# Shaping a nanobody against thiopurine S-methyltransferase

How can one binder satisfy a surface where charged side chains, exposed backbone and small hydrophobic patches lie side by side? Covering the nonpolar parts is favorable, but polar groups that lose their water need new partners. This site on thiopurine S-methyltransferase from Pseudomonas syringae pv. tomato poses that problem across helices, strands and loops.

The target sequence is: MHADFWQQRWRAGQIGFHQAQVNQDLQQYWPRLGLAPEARVLVPLCGKSQDMSWLIGQGCHVVGAELSETAVESYFSEHGVQPQITRQGDFSVYAAPGIEIWCGDFFALTSQDIGHCTAFYDRAALIALPADLRERYVQQLEALMPRECNGLLITLDYDQSRLEGPPFSVPPTWLQAFVSGNWNITKVGEHDALHSSPKALKAGVERLDEQVYVLARKLR

The starting nanobody is: DVQLVESGGGLVQAGGSLRLSCAASGFTIGDGLTYWGRQAPGKGREWVSFIYRRDDYAAYASSVKGRFTISRDNAKNTLYLQMNNLKPEDTALYYCAKLWVGGGKLYNSWGQGTQVTVSS

Folding the sequences together gives this model.
Amino acid sequence: MHADFWQQRWRAGQIGFHQAQVNQDLQQYWPRLGLAPEARVLVPLCGKSQDMSWLIGQGCHVVGAELSETAVESYFSEHGVQPQITRQGDFSVYAAPGIEIWCGDFFALTSQDIGHCTAFYDRAALIALPADLRERYVQQLEALMPRECNGLLITLDYDQSRLEGPPFSVPPTWLQAFVSGNWNITKVGEHDALHSSPKALKAGVERLDEQVYVLARKLR
Amino acid sequence: DVQLVESGGGLVQAGGSLRLSCAASGFTIGDGLTYWGRQAPGKGREWVSFIYRRDDYAAYASSVKGRFTISRDNAKNTLYLQMNNLKPEDTALYYCAKLWVGGGKLYNSWGQGTQVTVSS
Repeated sequence: MHADFWQQRWRAGQIGFHQAQVNQDLQQYWPRLGLAPEARVLVPLCGKSQDMSWLIGQGCHVVGAELSETAVESYFSEHGVQPQITRQGDFSVYAAPGIEIWCGDFFALTSQDIGHCTAFYDRAALIALPADLRERYVQQLEALMPRECNGLLITLDYDQSRLEGPPFSVPPTWLQAFVSGNWNITKVGEHDALHSSPKALKAGVERLDEQVYVLARKLR
Repeated sequence: DVQLVESGGGLVQAGGSLRLSCAASGFTIGDGLTYWGRQAPGKGREWVSFIYRRDDYAAYASSVKGRFTISRDNAKNTLYLQMNNLKPEDTALYYCAKLWVGGGKLYNSWGQGTQVTVSS
């Protein structure tokens, strides 16, 4: 099947099951990374995110990392693909065309495990971590990625004193302090996300910004 | 119309070889993922091998790695599977599939399949 065939099926009413799952900022800003075809893309703490399927559709090979076996199994069952499951050290690796998900502790991964991933996609990973793990996460991501790599990072910026995470506030000042030393950081988008967050509204949060960054690793 | 037509199956003795072909029409085989799968009697479909647009990168299910080789001829819009050292457990209906993405979900277009039967 080719693109016209899928467009015709969409128009013919096979569309009601798809619409709200893929992150809009991913779709809008991913092209800014300028990746080579078939780039390997690391997706840390991926859960069962439909964003991974979208990345496969862009021609990427997705390398996911997720601790929850239930989430990984749910991803494959919802997409009707039976993965091959193999054991690699303390990981169960779920592989299918276009994707492999390393089920285990993200902090135990090595660059040898995941291969040459020239890009990463971070949504709901950094902001899911308490403060003492965020710095370790950035260090781990740097250890996993090659010298020439790019990434798309989506964060939240709000008054953390008003709302207990997760998701946590990761403001631009934090990125400047802990990320900008090794990465060039370009903000490419920002959205008011307050009124789409009932939890934040109930907590009296007055400003909640979703911020989108392209990261490019500094040459050493 | 999108079509995937498999050929090259048959009956073969254990230790033998077969070469499967998948002729594609209605899409370009190098634009995205086209892969081999199989379905043994009484079992679900499983993927066997896929190849990315870059010719050097191919992946294999562990049960066939080292014995099967996937290749692609873009000029003929055809995917191949060379199967060596065949075993009775390789007996299955072998399918070529095209992976599509829509609305954050993965979909497959399947060929009719070609039967491979490996006798002991």

All structures and outcomes here come from computer prediction, and none has been confirmed by experiment. Residues are numbered sequentially along each chain, not by an antibody scheme. Every change is made in the binder, whose variable loops are CDR1, CDR2 and CDR3. Each round is built on and compared with the current lead, initially the starting design, and its changes are kept only if it becomes the new lead.

1. Tyr35 in CDR1 rests against target Pro97. What follows from changing Tyr35 to Leu? The variant is predicted to bind far worse, and it cannot be placed on the target with confidence. Aromatic rings stack well on proline, and a branched leucine probably cannot supply that flat face.

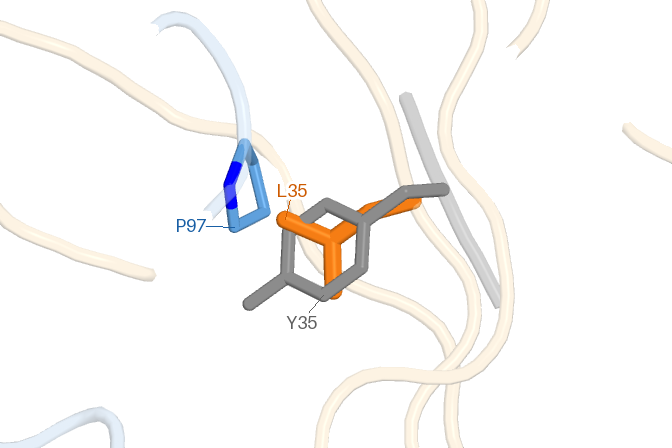
Tyr35 to Leu beside target Pro97, with the old side chain gray, the new one orange and the target's residues blue. Each close-up shows one of several predicted models, with close polar atoms joined by dashes; only those that persist from model to model count as bonds in the text.

2. In CDR2, Asp55 has no stable target contact, while Tyr57 grazes target Arg40, His61 and Glu100. What happens with Asp55 to Gly and Tyr57 to Arg? Predicted binding is improved, and this becomes the current lead. The binder shifts its position, with Arg57 brushing target Glu38 and Gly55 still lacking a partner. A less negative, more flexible loop may sit better near that glutamate, though neither change can be credited alone.

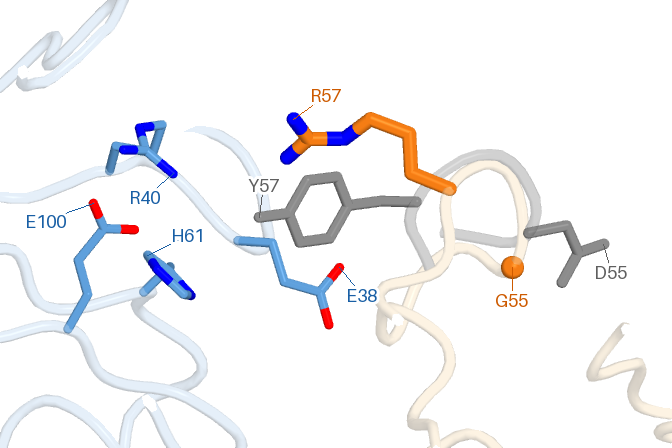
Tyr57 to Arg and Asp55 to Gly, with target Glu38, Arg40, His61 and Glu100.

3. Val101 in CDR3 touches Gly57 on a target helix. How does Val101 to Phe fare? The modelled interface improves, and Phe101 is carried forward. The ring keeps the glycine contact and also reaches target Val22, Ser53 and Trp54, so it probably covers surface that valine is too short to reach.

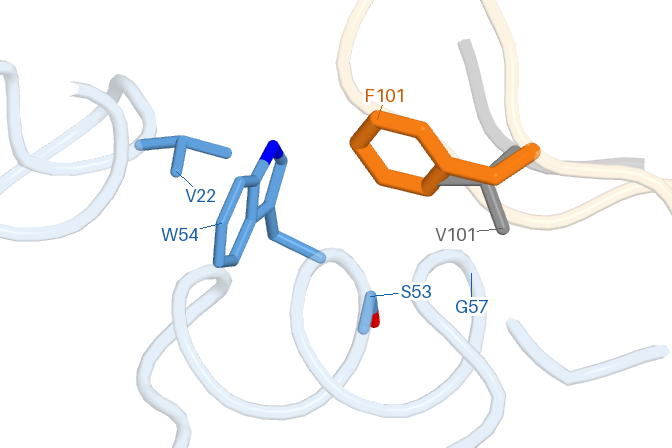
Val101 to Phe, with target Val22, Ser53, Trp54 and Gly57.

4. In CDR2, Tyr52 lies against target Glu38 and His61 and hydrogen-bonds to the histidine, while Asp56 holds a negative charge near that same glutamate. What do Tyr52 to Ser and Asp56 to Leu do? Predicted binding is essentially unchanged, so the lead stands. Both new residues touch target Glu38, and Ser52 hydrogen-bonds to it. Relief of charge repulsion may be offset by the loss of the tyrosine's contacts and of backbone hydrogen bonds from binder Arg53 and Ser62.

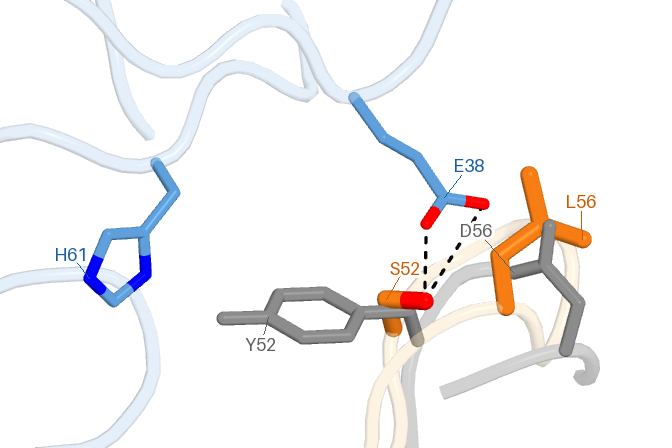
Tyr52 to Ser and Asp56 to Leu, with target Glu38 and His61.

5. Phe101 spans target Val22, Ser53, Trp54 and Gly57. What is the effect of Phe101 to Leu? This design is predicted to bind worse. Leucine keeps the helix contacts but misses target Val22, which suggests that size and a flat shape matter here as well as hydrophobicity.

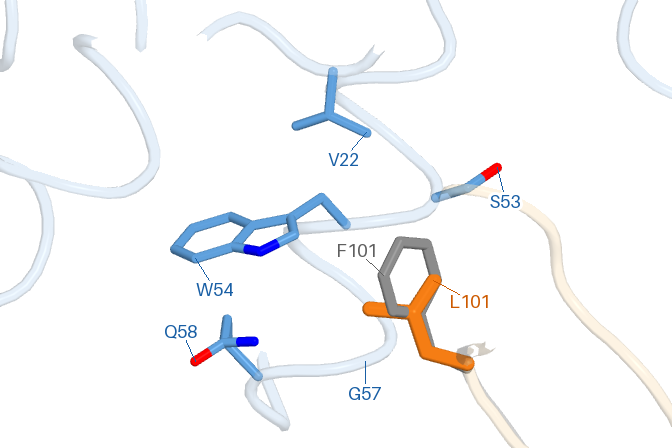
Phe101 to Leu, with target Val22, Ser53, Trp54, Gly57 and Gln58.

6. With Tyr52 still on target Glu38 and His61, and Phe101 on the patch around target Trp54, what comes of Tyr52 to Thr plus Phe101 to Tyr? The modelled interface is about as good as before. Thr52 only skims target Glu38, while Tyr101 covers target Ser53, Trp54 and Gly57 without reaching Val22. Another aromatic ring seems acceptable at 101, although the paired changes could mask each other.

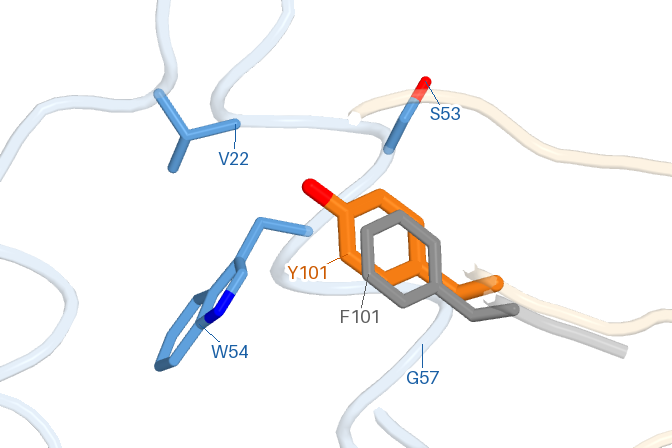
Phe101 to Tyr, with target Val22, Ser53, Trp54 and Gly57.

7. Gly32 in CDR1 makes no lasting target contact, Tyr52 meets target Glu38 and His61, and Asp56 sits near the glutamate. What if Gly32 to Phe accompanies Tyr52 to Ser and Asp56 to Leu? The combination is predicted to bind better, and all three changes enter the lead. Ser52 and the Leu56 backbone hydrogen-bond to target Glu38, and binder Leu99 now touches target Pro97. Only Phe32 distinguishes this design from that of round 4, so it appears to tip the balance in this setting. It has no steady target contact itself and may act by shaping the loops.

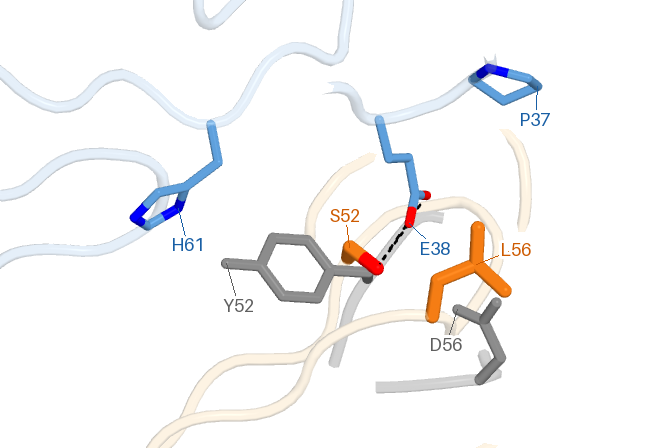
Tyr52 to Ser and Asp56 to Leu, with target Pro37, Glu38 and His61.

8. Arg54 in CDR2 lies on target Pro37 and Glu38. Binder Arg57 hydrogen-bonds to that glutamate's backbone and leans on target Arg40 and His61. How do Arg54 to Tyr and Arg57 to Asn compare? Predicted binding stays about level. Tyr54 keeps the same contacts, including a backbone hydrogen bond to target Glu38, and Asn57 preserves the bond its predecessor made. The binder's N-terminus also picks up target Asp4 and Gln7. Neither arginine's charge appears essential.

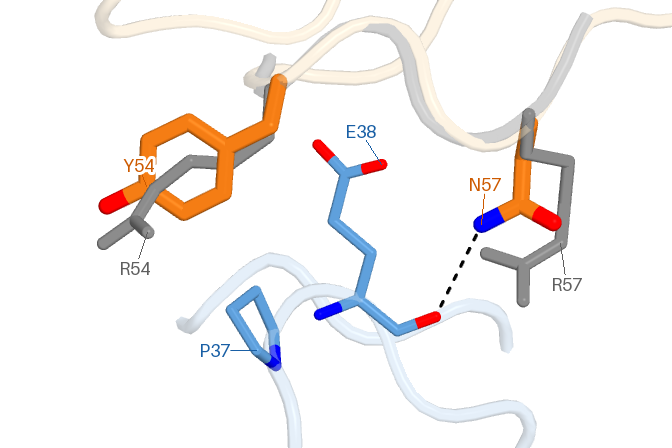
Arg54 to Tyr and Arg57 to Asn near target Pro37 and Glu38, with the old binder laid onto the new pose.

9. Leu33 in CDR1 touches target Pro97, and Arg57 meets target Glu38, Arg40 and His61. Where do Leu33 to Lys and Arg57 to Leu take the design? The modelled interface deteriorates sharply. Lys33 leaves the proline and hydrogen-bonds to the backbone of target Ile56, Gly59 and Cys60, while Leu57 retains only target His61. The new bonds may not repay the cost of burying lysine's charge, but the change at 57 could share the blame.

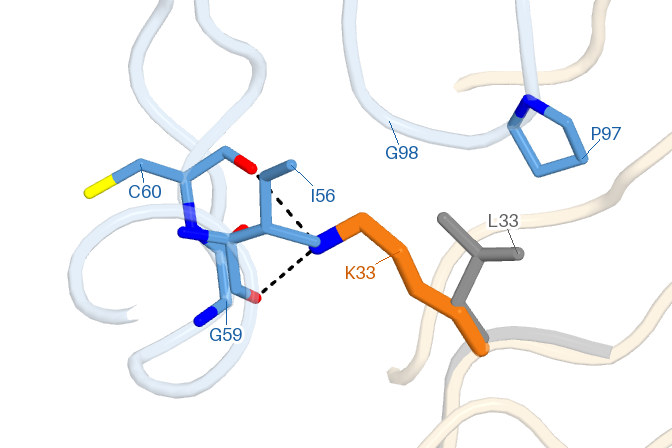
Leu33 to Lys, with target Ile56, Gly59, Cys60, Pro97 and Gly98.

10. Ala58 in CDR2 has no regular partner on the target. What does Ala58 to Lys bring? Predicted binding is effectively unchanged. Lys58 finds no partner either, and its charge probably stays in water, where it costs and contributes little.

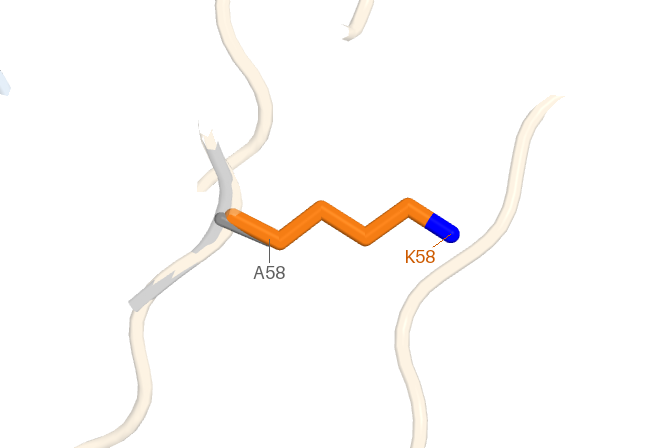
Ala58 to Lys, with no target residue close enough to be drawn.

11. In the current lead, Phe101 contacts target Val22, Ser53 and Trp54. What results from Phe101 to Val? The variant is predicted to bind slightly worse. Valine reaches only target Gly57, consistent with a preference for a broad ring. New contacts elsewhere, such as binder Tyr35 with target Val81, may soften the loss, though others disappear.

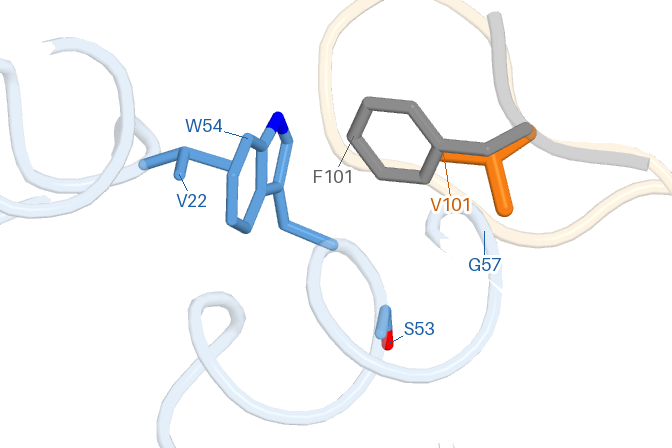
Phe101 to Val, with target Val22, Ser53, Trp54 and Gly57.

12. Arg57 bonds to the backbone of target Glu38 and touches target His61 and the like-charged Arg40. How does Arg57 to Tyr turn out? The modelled interface holds about steady. Tyr57 lies against target His61 and hydrogen-bonds to it. Giving up one hydrogen bond and a repulsion for a different bond seems to be an even trade.

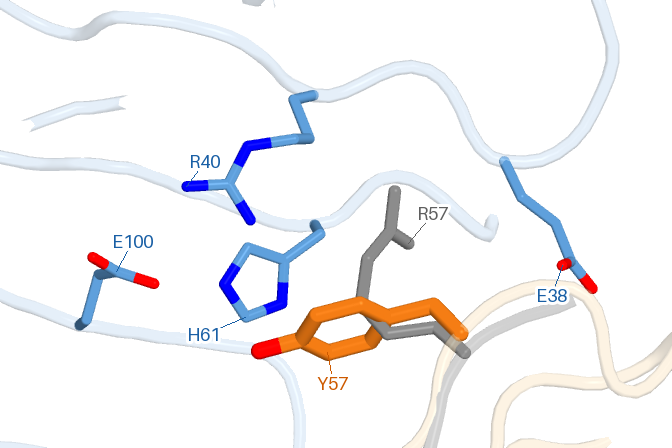
Arg57 to Tyr, with target Glu38, Arg40, His61 and Glu100.

13. Tyr35 still sits on target Pro97. What happens when Tyr35 to Phe removes its hydroxyl? Predicted binding is much the same. Phe35 keeps the proline contact and adds target Val81. Read alongside round 1, this suggests that the ring matters and the hydroxyl is dispensable.

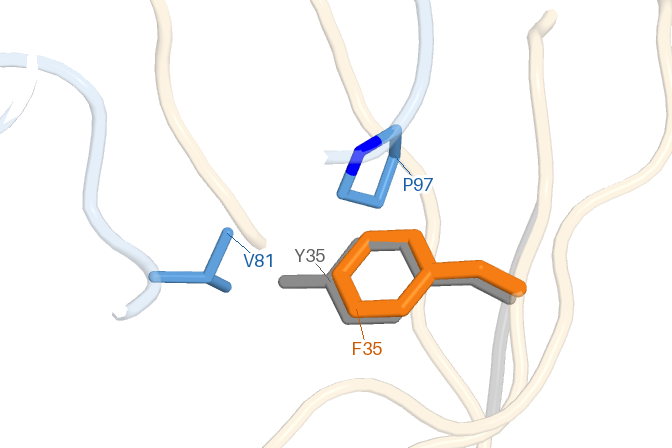
Tyr35 to Phe, with target Val81 and Pro97.

14. Arg54 touches target Pro37 and, like Leu56, target Glu38, while Phe101 covers target Val22, Ser53 and Trp54. What is the joint effect of Arg54 to Asn, Leu56 to Gly and Phe101 to Leu? Predicted binding is slightly reduced. Asn54 keeps its backbone bond to the glutamate, Gly56 hardly reaches that residue, and Leu101 meets target Trp54 and Gly57. The smaller side chains probably cover less surface. Round 5 makes Leu101 a suspect, but its share is not isolated here.

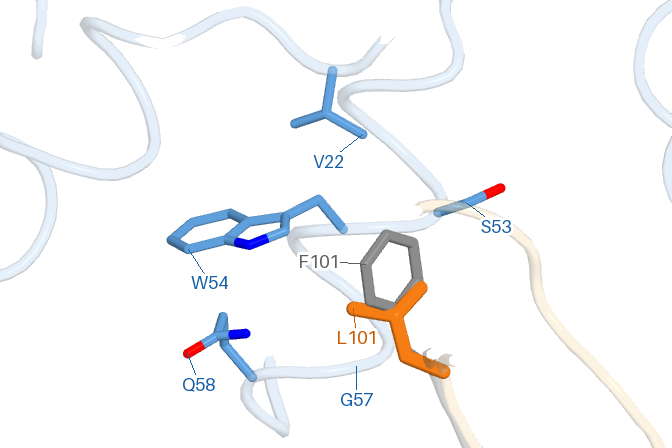
Phe101 to Leu, with target Val22, Ser53, Trp54, Gly57 and Gln58.

15. Arg53 in CDR2 rests on target Gly59, and its backbone hydrogen-bonds to target Glu38. What does Arg53 to Leu do? The modelled interface deteriorates. Leu53 retains the backbone bond and lies against the glutamate, but loses the glycine contact. A long, positive side chain probably suits this acidic neighborhood better than a nonpolar one.

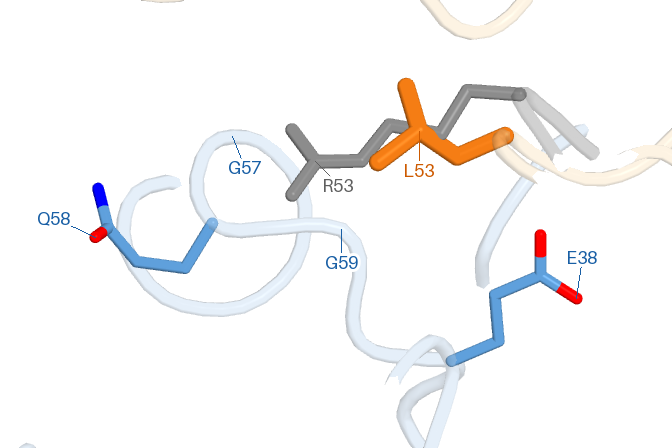
Arg53 to Leu, with target Glu38, Gly57, Gln58 and Gly59.

16. Ser52, Arg54 and Arg57 all hydrogen-bond with target Glu38, and the arginines also touch target Pro37, Arg40 and His61 between them. What follows from Ser52 to Tyr, Arg54 to Asn and Arg57 to Tyr? The design is predicted to bind worse. Tyr52 meets target His61, Asn54 touches the glutamate without bonding, and Tyr57 has no stable contact. Binder Arg53 gains a salt bridge to target Glu38 but loses its backbone bond. Since Tyr57 alone is tolerated, the cause probably involves the other changes or the combination, which strips several hydrogen bonds at once.

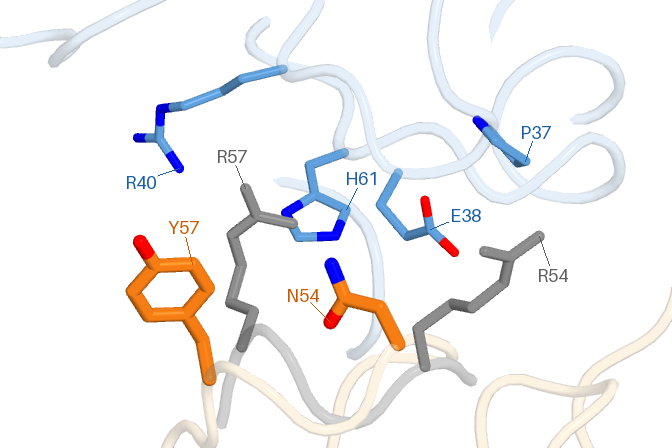
Arg54 to Asn and Arg57 to Tyr, with target Pro37, Glu38, Arg40 and His61.

17. Thr34 lies in CDR1 between two residues that touch target Pro97, but has no steady target contact of its own. How does Thr34 to Met fare? Predicted binding is improved, and the variant becomes the current lead. Met34 makes no steady contact either, although binder Phe50 now touches target His61. That contact also appears in variants with no predicted gain, so the contacts do not explain this result. Better packing within the nanobody is one possibility.

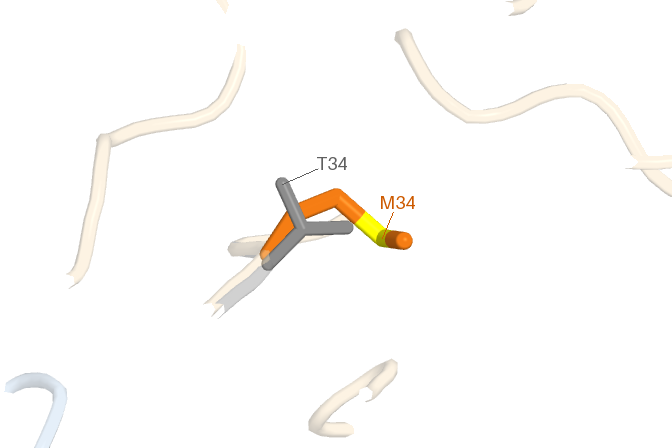
Thr34 to Met, with no target residue near enough to be shown.

The design from round 17 is the best of the series. It has a confidently modelled interface and is predicted to bind far better than the start. It carries Gly32 to Phe, Thr34 to Met, Tyr52 to Ser, Asp55 to Gly, Asp56 to Leu, Tyr57 to Arg and Val101 to Phe.

Its sequence is: DVQLVESGGGLVQAGGSLRLSCAASGFTIGDFLMYWGRQAPGKGREWVSFISRRGLRAAYASSVKGRFTISRDNAKNTLYLQMNNLKPEDTALYYCAKLWFGGGKLYNSWGQGTQVTVSS

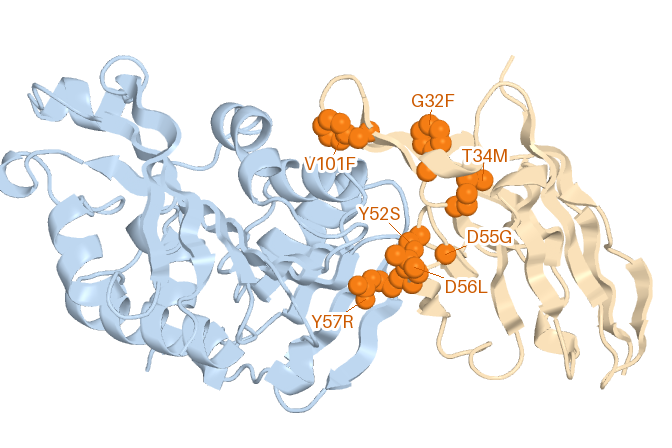
The whole final complex, with the target pale blue, the binder pale orange and the side chains that differ from the start as orange spheres.

What does this target want from a binder? The predictions favor a hydrophobic cradle for target Pro97, built from binder Leu33, Trp47, Phe50, Leu99 and an aromatic ring at 35, either Tyr or Phe. On the helical patch around target Ser53 and Trp54, they favor a broad ring at binder position 101, with Phe the best supported. Binder Leu106 covers target Ser53, Ile56 and His79, and framework Trp47 also engages target Gln84 and Ala95, though neither position is varied here.

Around target Glu38, the predictions favor a CDR2 that offers hydrogen bonds from Ser52 and the backbone of residues 53, 54 and 56, with arginine kept at 53. Binder positions 54, 57 and 58 tolerate some variety, while Phe32 and Met34 appear to help indirectly. The modelled results argue against Leu at 35 or 53 and against Leu or Val at 101. Less certainly, because those changes come in groups, they also argue against lysine at 33 and against removing several hydrogen bonds to target Glu38 together.